Engineer: How does a helical minibinder hold on to a surface where greasy strands lie beside acidic loops? That is the problem at this site on an acyl-CoA transferase from Roseivivax.

The target is: MPTRHEAITRALVEALAPLAAEVHREADLPEIVPPESLVNVVPEDPEEIEQRLGTGVRDYARAYTLELVVQDPEPAARAAALDALVVAVATALHGQRFGGLVDFLRLSAPQDTDTVPMEGAASLTGAVVTVTAFYETPDNPMETF

The starting binder is: SEFIEKIIEILEEYIEDSQELLERMIRRVEKVIEKNGGDSEKAAKKVKKVMRIYKLYFMFLFAHYMERLEKELEKLQ

Modelled complex:
Amino acid sequence: MPTRHEAITRALVEALAPLAAEVHREADLPEIVPPESLVNVVPEDPEEIEQRLGTGVRDYARAYTLELVVQDPEPAARAAALDALVVAVATALHGQRFGGLVDFLRLSAPQDTDTVPMEGAASLTGAVVTVTAFYETPDNPMETF
Amino acid sequence: SEFIEKIIEILEEYIEDSQELLERMIRRVEKVIEKNGGDSEKAAKKVKKVMRIYKLYFMFLFAHYMERLEKELEKLQ
Repeated sequence: MPTRHEAITRALVEALAPLAAEVHREADLPEIVPPESLVNVVPEDPEEIEQRLGTGVRDYARAYTLELVVQDPEPAARAAALDALVVAVATALHGQRFGGLVDFLRLSAPQDTDTVPMEGAASLTGAVVTVTAFYETPDNPMETF
Repeated sequence: SEFIEKIIEILEEYIEDSQELLERMIRRVEKVIEKNGGDSEKAAKKVKKVMRIYKLYFMFLFAHYMERLEKELEKLQ
């Protein structure tokens, strides 16, 4: 039985799994033949916002850095592919509460967009979207669900 | 031989692309440090994020060149 922190991470990755992009959690170099598009989920440390008086319930925020990479030889098609991937991520996560595991998710706009030219191959465009999960735990923050 | 010359050419292109990618990463890290120079902990966190996505860029670059080398090896069979 995972902690609530881990259960939310798994639910986030599962929510993204139907996307056409290949979805990884903390992917490593270079043992993977990269697909045309990829979403890499990087969980940050959970941060306790406060602990409620009376009940002891703890409020948490946990950021997830989503690293988005697309490749296409044509600049216009590559830009459209990145935008389509951002839309797909947003659609998959919008309004999600993972069956009550989270209170809500907050998504950022895409940030740090960059293009990597490659000789004789499809160039890459990458960007970062931050997803922040807001949730609660009992006084014991490692209690499983 | 013609095969060996082609392999060397591919490796030289890999080196050039790798050097360009590394230079881009360094420039991006320098900008992060400049913008956050008063807060070293904040700067370090942002540098880690830059370096992490550049790991993916290097992975794609490496995979691309490995595929090209494998195609040349297949011609020997």

Analyst: It has to cover nonpolar side chains while accommodating nearby charges. Every structure and effect here comes from a prediction model and its scoring of the interface, with nothing measured in a lab. Each design is compared with the parent, the best one so far.

Engineer: What does Lys55→Val + Phe60→Pro + Tyr65→Leu do to the binder? Phe60 lies against the target's Pro34, Leu38, Val69, Gln71 and Leu124, while Lys55 and Tyr65 only graze its Asp28 and Glu119, respectively.

Analyst: It scores below the parent, and the model cannot place the binder reliably. Proline probably disrupts the second helix while removing a broad contact, though the three edits cannot be separated.

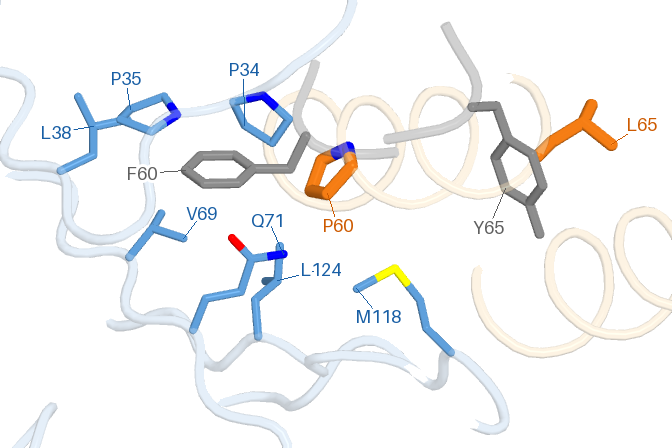
Phe60→Pro + Tyr65→Leu near the target's Pro34, Val69 and Met118, with old side chains gray, new ones orange and target residues blue. Only one of the repeated predictions is pictured each time, with dashes for its possible hydrogen bonds; the description keeps to bonds found in a majority of the models.

Engineer: And Tyr65→His alone, at that light contact with the target's Glu119?

Analyst: Predicted binding is essentially unchanged, so the parent stays. Histidine brushes Glu119 too, suggesting that this complex asks little of the position.

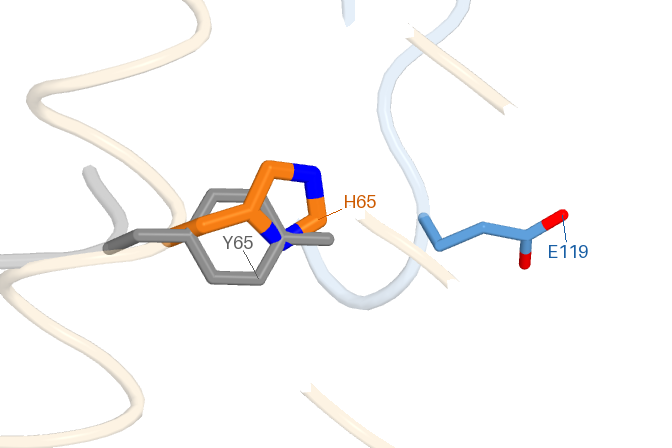
Tyr65→His beside the target's Glu119.

Engineer: Take Arg28→His + Tyr57→Asp + Leu61→Lys. Arg28, in the first helix, forms salt bridges with the target's Asp112 and Asp114. Tyr57 covers its Val116 and Gly126, and Leu61 meets its Met118.

Analyst: The combination is computed to be unfavorable, with no dependable bound arrangement. Burying charges against nonpolar groups is a plausible cost, as is losing the arginine's pairing.

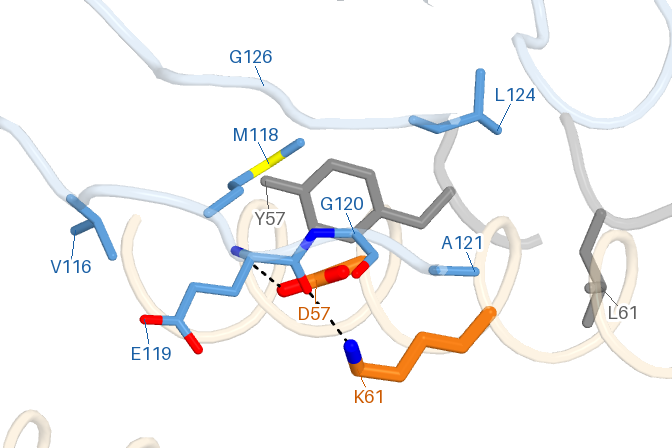
Tyr57→Asp + Leu61→Lys near the target's Val116, Met118 and Gly126.

Engineer: What about Glu16→Asn + Phe60→Ala? Glu16 sits near the like charge of the target's Glu119, and Phe60 spans the patch around its Val69.

Analyst: This is a poorer predicted binder, and its position on the target is uncertain. Any relief from repulsion may be outweighed by alanine leaving that patch uncovered.

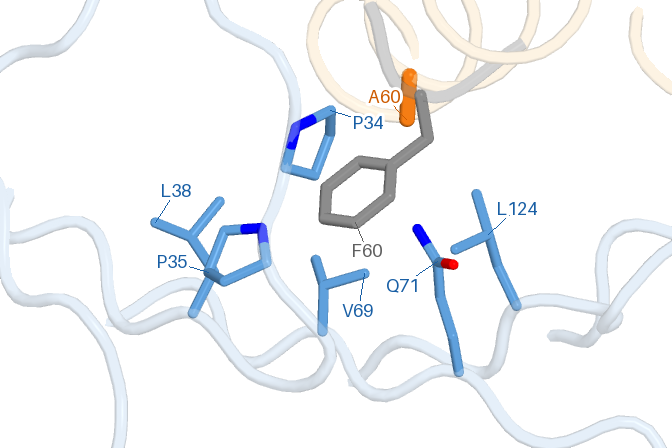
Phe60→Ala facing the target's Pro34, Leu38, Val69 and Leu124.

Engineer: Next is Arg28→His + Tyr54→Ile + Phe62→Trp. Arg28 pairs with the target's two aspartates, Tyr54 hydrogen-bonds to one of them, Asp114, and Phe62 has no consistent partner.

Analyst: It is inferior by the score and yields no trustworthy complex. Histidine is short and mostly neutral, and isoleucine has no hydroxyl, so the aspartates may lose their partners. No edit is isolated, however.

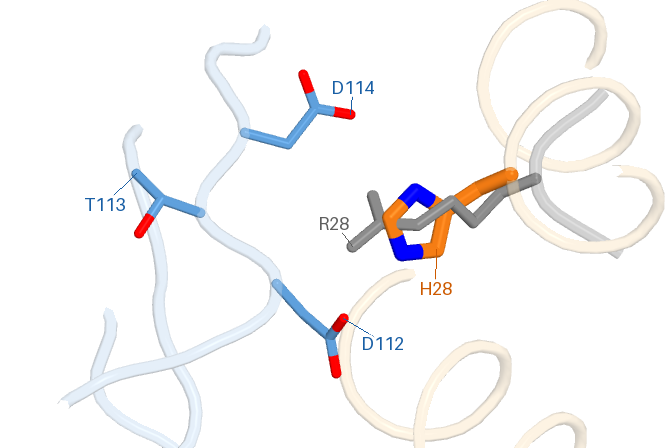
Arg28→His near the target's Asp112, Thr113 and Asp114.

Engineer: Does Phe60→Val by itself suit the patch that the ring covers, from the target's Pro34 to its Leu124?

Analyst: Predicted binding is reduced, and the docking becomes uncertain. Being nonpolar is apparently not enough: valine has little reach, and its branching next to the backbone suits helices poorly.

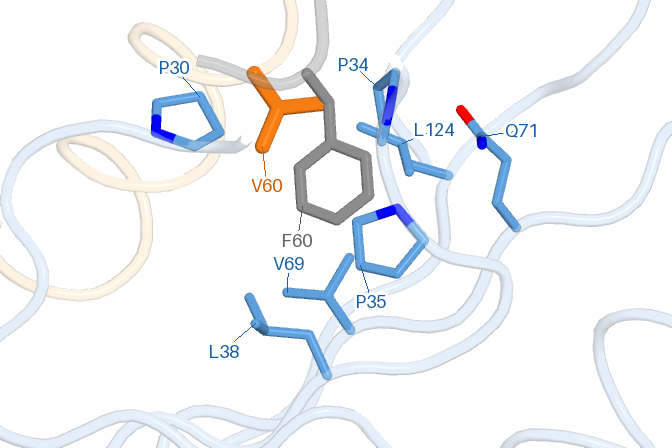
Phe60→Val near the target's Pro34, Leu38, Val69 and Leu124.

Engineer: And Tyr57→Thr, where the ring rests on the target's Val116 and Gly126?

Analyst: That scores below the parent, again without a reliable placement. Glycine has no side chain, so it leaves room for a ring to lie against the strand, and threonine probably cannot fill that space.

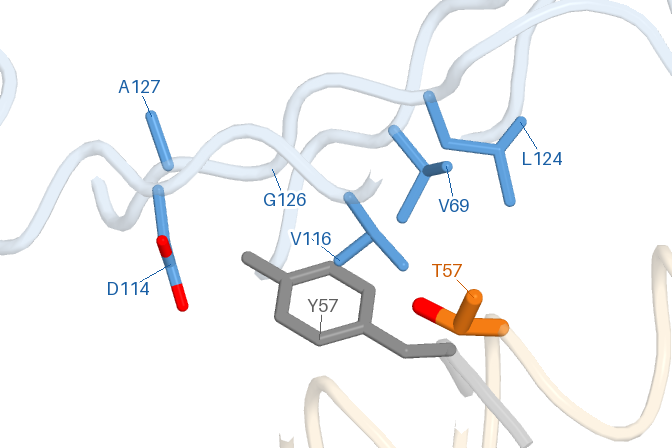
Tyr57→Thr near the target's Val116, Leu124 and Gly126.

Engineer: Asp17→Lys reverses a charge. Asp17 hydrogen-bonds to the backbone of the target's Glu119, close to its acidic side chain.

Analyst: The design scores about level with the parent and is not kept. Lysine only skims the target's Pro117 and Glu119, forming no salt bridge there. Losing the hydrogen bond may offset the relief from repulsion.

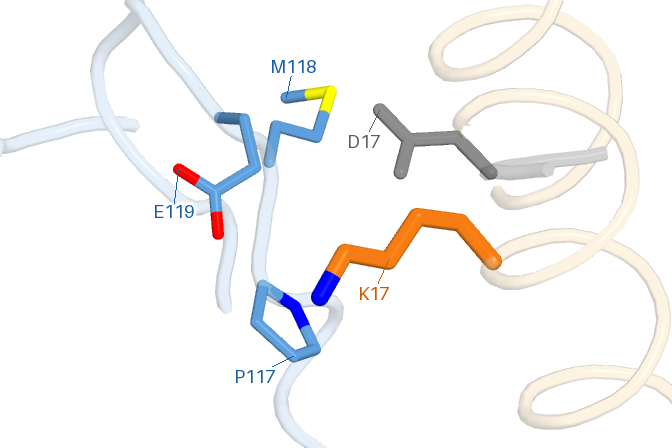
Asp17→Lys beside the target's Pro117, Met118 and Glu119.

Engineer: Consider Glu13→Asp + Ile53→Phe + Phe60→Leu + His64→Asn. Glu13 is near the target's Glu119, Ile53 touches its Glu67 and Ala127, and Phe60 covers the Val69 patch. His64 meets its Met118 and Ala121 and bonds to the Glu119 backbone.

Analyst: Predicted binding is improved, and this becomes the parent. Asp13 touches Glu119, while Phe53 extends over the target's Glu67, Gly126, Ala127 and Val128. Leu60 retains Val69, and Asn64 contacts Pro34 and Met118 and hydrogen-bonds to the target's Gln71. Wider strand coverage and the new bond may explain the gain, though no edit can claim it alone. Leucine, longer than valine and comfortable in a helix, appears tolerated at 60 in this company.

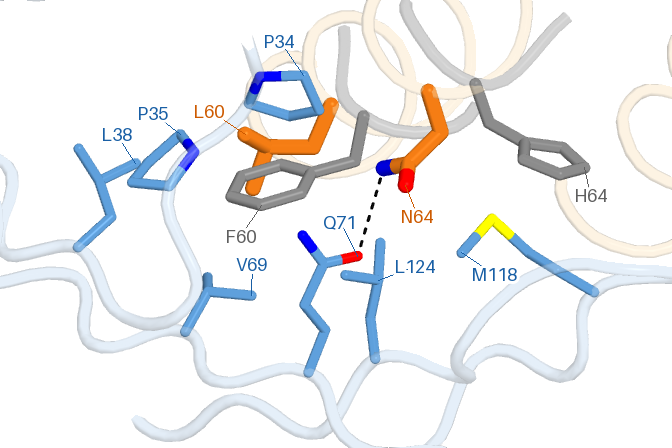
Phe60→Leu + His64→Asn near the target's Pro34, Val69, Gln71 and Met118.

Engineer: Now Glu16→Lys + Glu20→Asp + Tyr57→Phe. Glu16 neighbors the target's Glu119 and Glu20 touches its Pro117. Tyr57 now lies on its Val116, Leu124 and Gly126, with hydrogen bonds to the Asp114 and Gly126 backbone.

Analyst: This is superior by the score, and all three edits carry forward. Lys16 makes a salt bridge with Glu119, while Asp20 loses regular contact. Phe57 gives up the hydrogen bonds but keeps the packing and adds the target's Val69. The ring seems to matter more than the hydroxyl, although the gain could come from turning repulsion into attraction at 16.

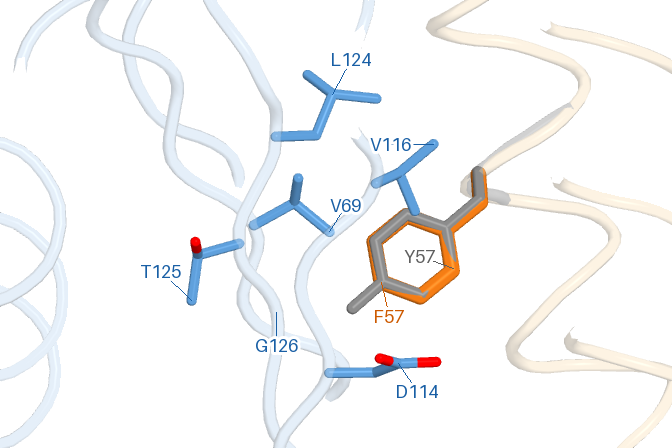
Tyr57→Phe among the target's Val69, Val116, Leu124 and Gly126.

Engineer: What of Asp17→Ala? Here the aspartate touches the target's Met118 and Glu119, still with its backbone bond and its like charge nearby.

Analyst: The edit is computed to be favorable and is kept. Alanine just brushes the target's Pro117, while the binder's Tyr65 gains contact with Met118 and a bond to the Glu119 backbone. Since lysine made no difference in an earlier parent, removing the acid may be only part of the reason. A small, helix-friendly residue may also let the loop settle.

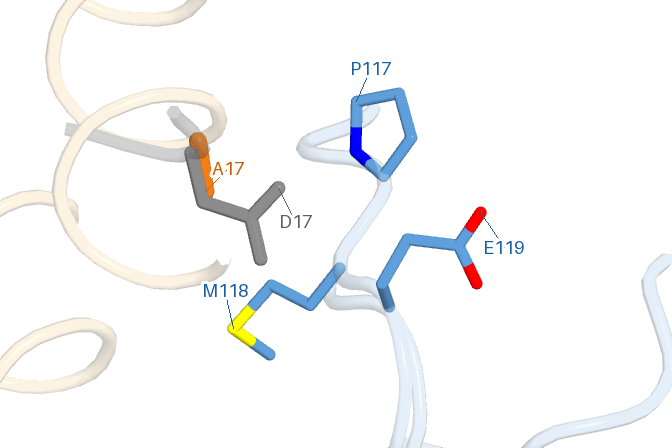
Asp17→Ala beside the target's Pro117, Met118 and Glu119.

Engineer: How about Glu9→Lys + Leu61→Val? Glu9 has no regular target contact, and Leu61 leans on the target's Met118.

Analyst: It scores above the parent and replaces it. Val61 still meets Met118, and Lys9 remains out of contact. The binder's Phe62 gains the target's Pro30 and its Asn64 gains Ala121, while Phe57 loses Asp114. A smaller side chain could reseat the helix, or the added positive charge could suit this acidic target.

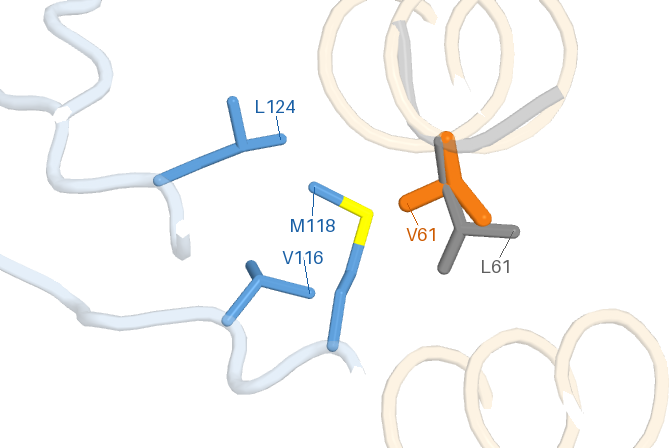
Leu61→Val near the target's Val116, Met118 and Leu124.

Engineer: Does Met66→Ala matter, given that Met66 makes no lasting contact with the target?

Analyst: Predicted binding stays about the same, and the parent is retained. Alanine finds no partner either, as fits a position outside the interface.

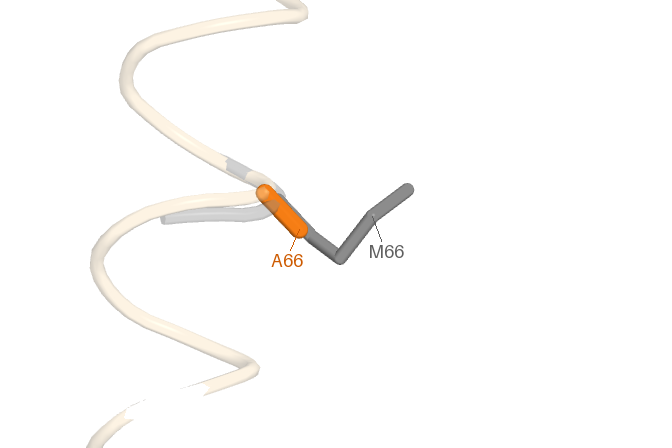
Met66→Ala, with no target residue close enough to draw.

Engineer: Then Phe53→Leu + Phe57→Asn. Phe53 covers the target's Glu67, Asp112 and Gly126 through Val128, and Phe57 covers its Val69, Val116, Leu124 and Gly126.

Analyst: This is a far poorer predicted binder. Leu53 keeps only Glu67 and Val128, and Asn57 only Val116. Both let go of Gly126, so lost coverage of the strands is the likely cause, with each edit's share unknown.

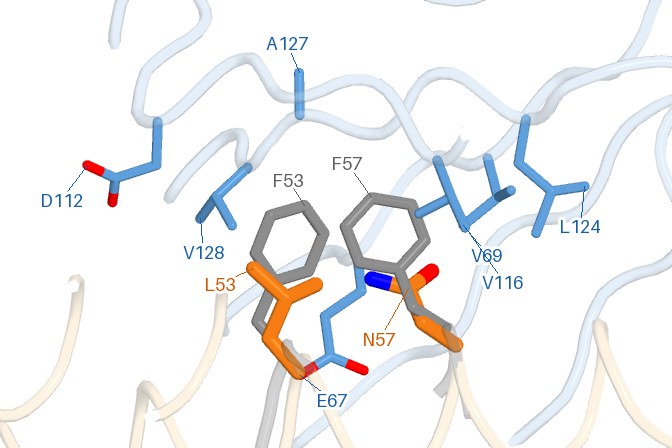
Phe53→Leu + Phe57→Asn near the target's Glu67, Val69, Val116 and Val128.

Engineer: What happens with Arg52→Met + Asn64→Gln + Glu67→Asp + Glu70→Gly? Arg52 touches the target's Val42 and pairs with its Glu44. Asn64 bonds to its Gln71 amid Pro34, Met118 and Ala121. The binder's Glu67 meets Pro34, and Glu70 grazes the target's Ile32.

Analyst: The design scores far below the parent. Met52 loses both partners and only brushes the target's Glu67. Gln64 keeps the Gln71 bond and trades Ala121 for a bond to the target's Ala122 backbone. Asp67 still touches Pro34, and Gly70 has no regular contact. Losing the arginine's contacts and weakening the helix with glycine are plausible causes, but neither is isolated.

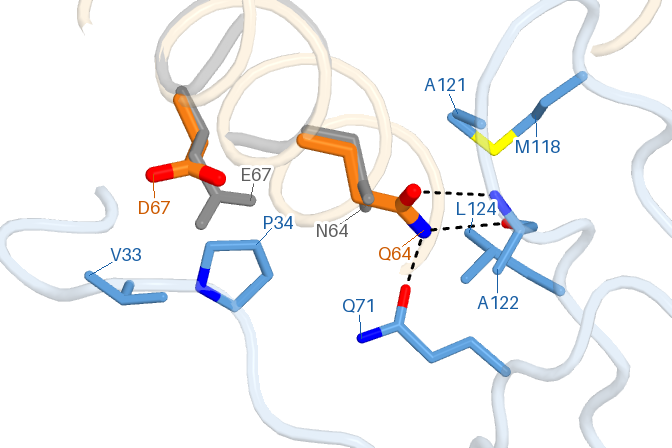
Asn64→Gln + Glu67→Asp near the target's Pro34, Gln71 and Ala122.

Engineer: What about Leu21→Val + Val47→Ser + Val50→Leu? Leu21 contacts the target's Val116, while neither valine holds a target contact.

Analyst: Predicted binding is improved, making this the parent. Val21 keeps Val116, Ser47 stays clear, and Leu50 reaches the target's Asp112. The binder's Lys45 also pairs with the target's Glu47, and its Ala63 meets Pro30. These added contacts may account for the gain, which belongs to the set.

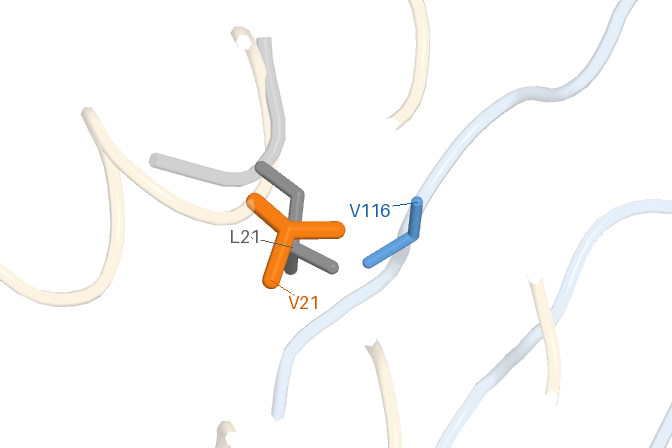
Leu21→Val beside the target's Val116.

Engineer: And Arg68→Ser? Arg68 bonds to the backbone of the target's Glu119 and lies against its Gly120.

Analyst: It is comparable by the score, so the parent stands. Serine loses the bond and only skims Gly120, which suggests that this peripheral contact contributes little.

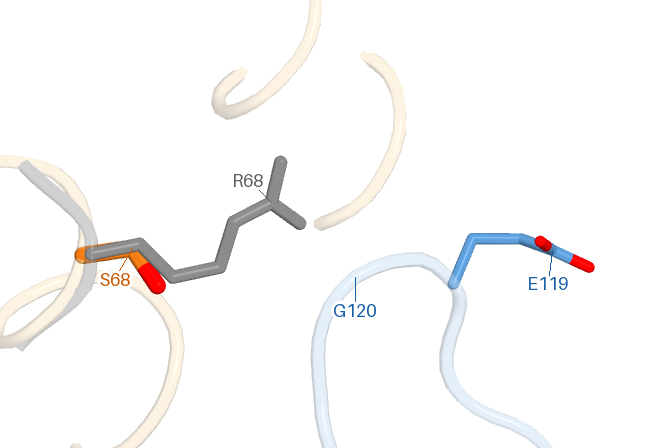
Arg68→Ser beside the target's Glu119 and Gly120.

Engineer: Which design comes out best overall?

Analyst: The one that adds Leu21→Val + Val47→Ser + Val50→Leu to the earlier retained edits. It scores far above the start, with a confidently predicted interface.

Its sequence is: SEFIEKIIKILEDYIKASQDVLERMIRRVEKVIEKNGGDSEKAAKKSKKLMRFYKLFFMLVFANYMERLEKELEKLQ

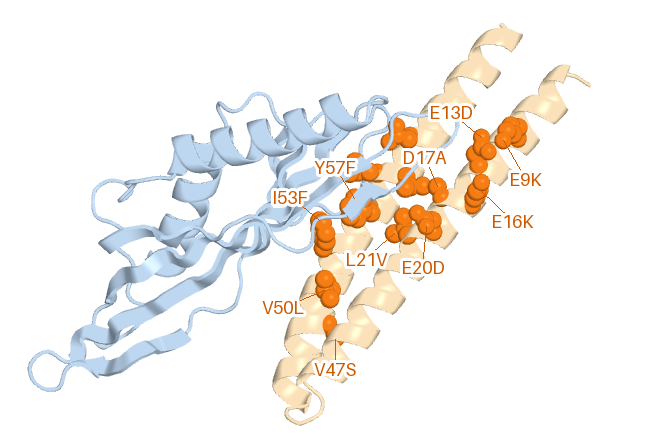
The whole final complex, with the target pale blue, the binder pale orange and side chains that differ from the start as orange spheres.

Engineer: So what does this target want from a binder?

Analyst: The predictions favor a second helix that covers the strands, with aromatic rings at 53 and 57 around the target's Gly126. Beside them, Leu56 and Leu60 cover the target's Val69, Met59 lies along its loop from Ala27 to Pro30, and a nonpolar residue at 61 meets its Met118.

Around that core, the best model pairs the binder's Arg24, Arg28 and Tyr54 with the target's Asp112 and Asp114, Arg52 with its Glu44, Lys45 with its Glu47, and Asn64 with its Gln71. Near the target's Glu119 loop, alanine is favored over aspartate at 17, while 66 and 68 tolerate small residues.

The predictions argue against small polar or charged residues at 57, and against valine, alanine or proline at 60. Replacing Arg28 or Arg52 also looks risky, though that evidence comes only from combined edits.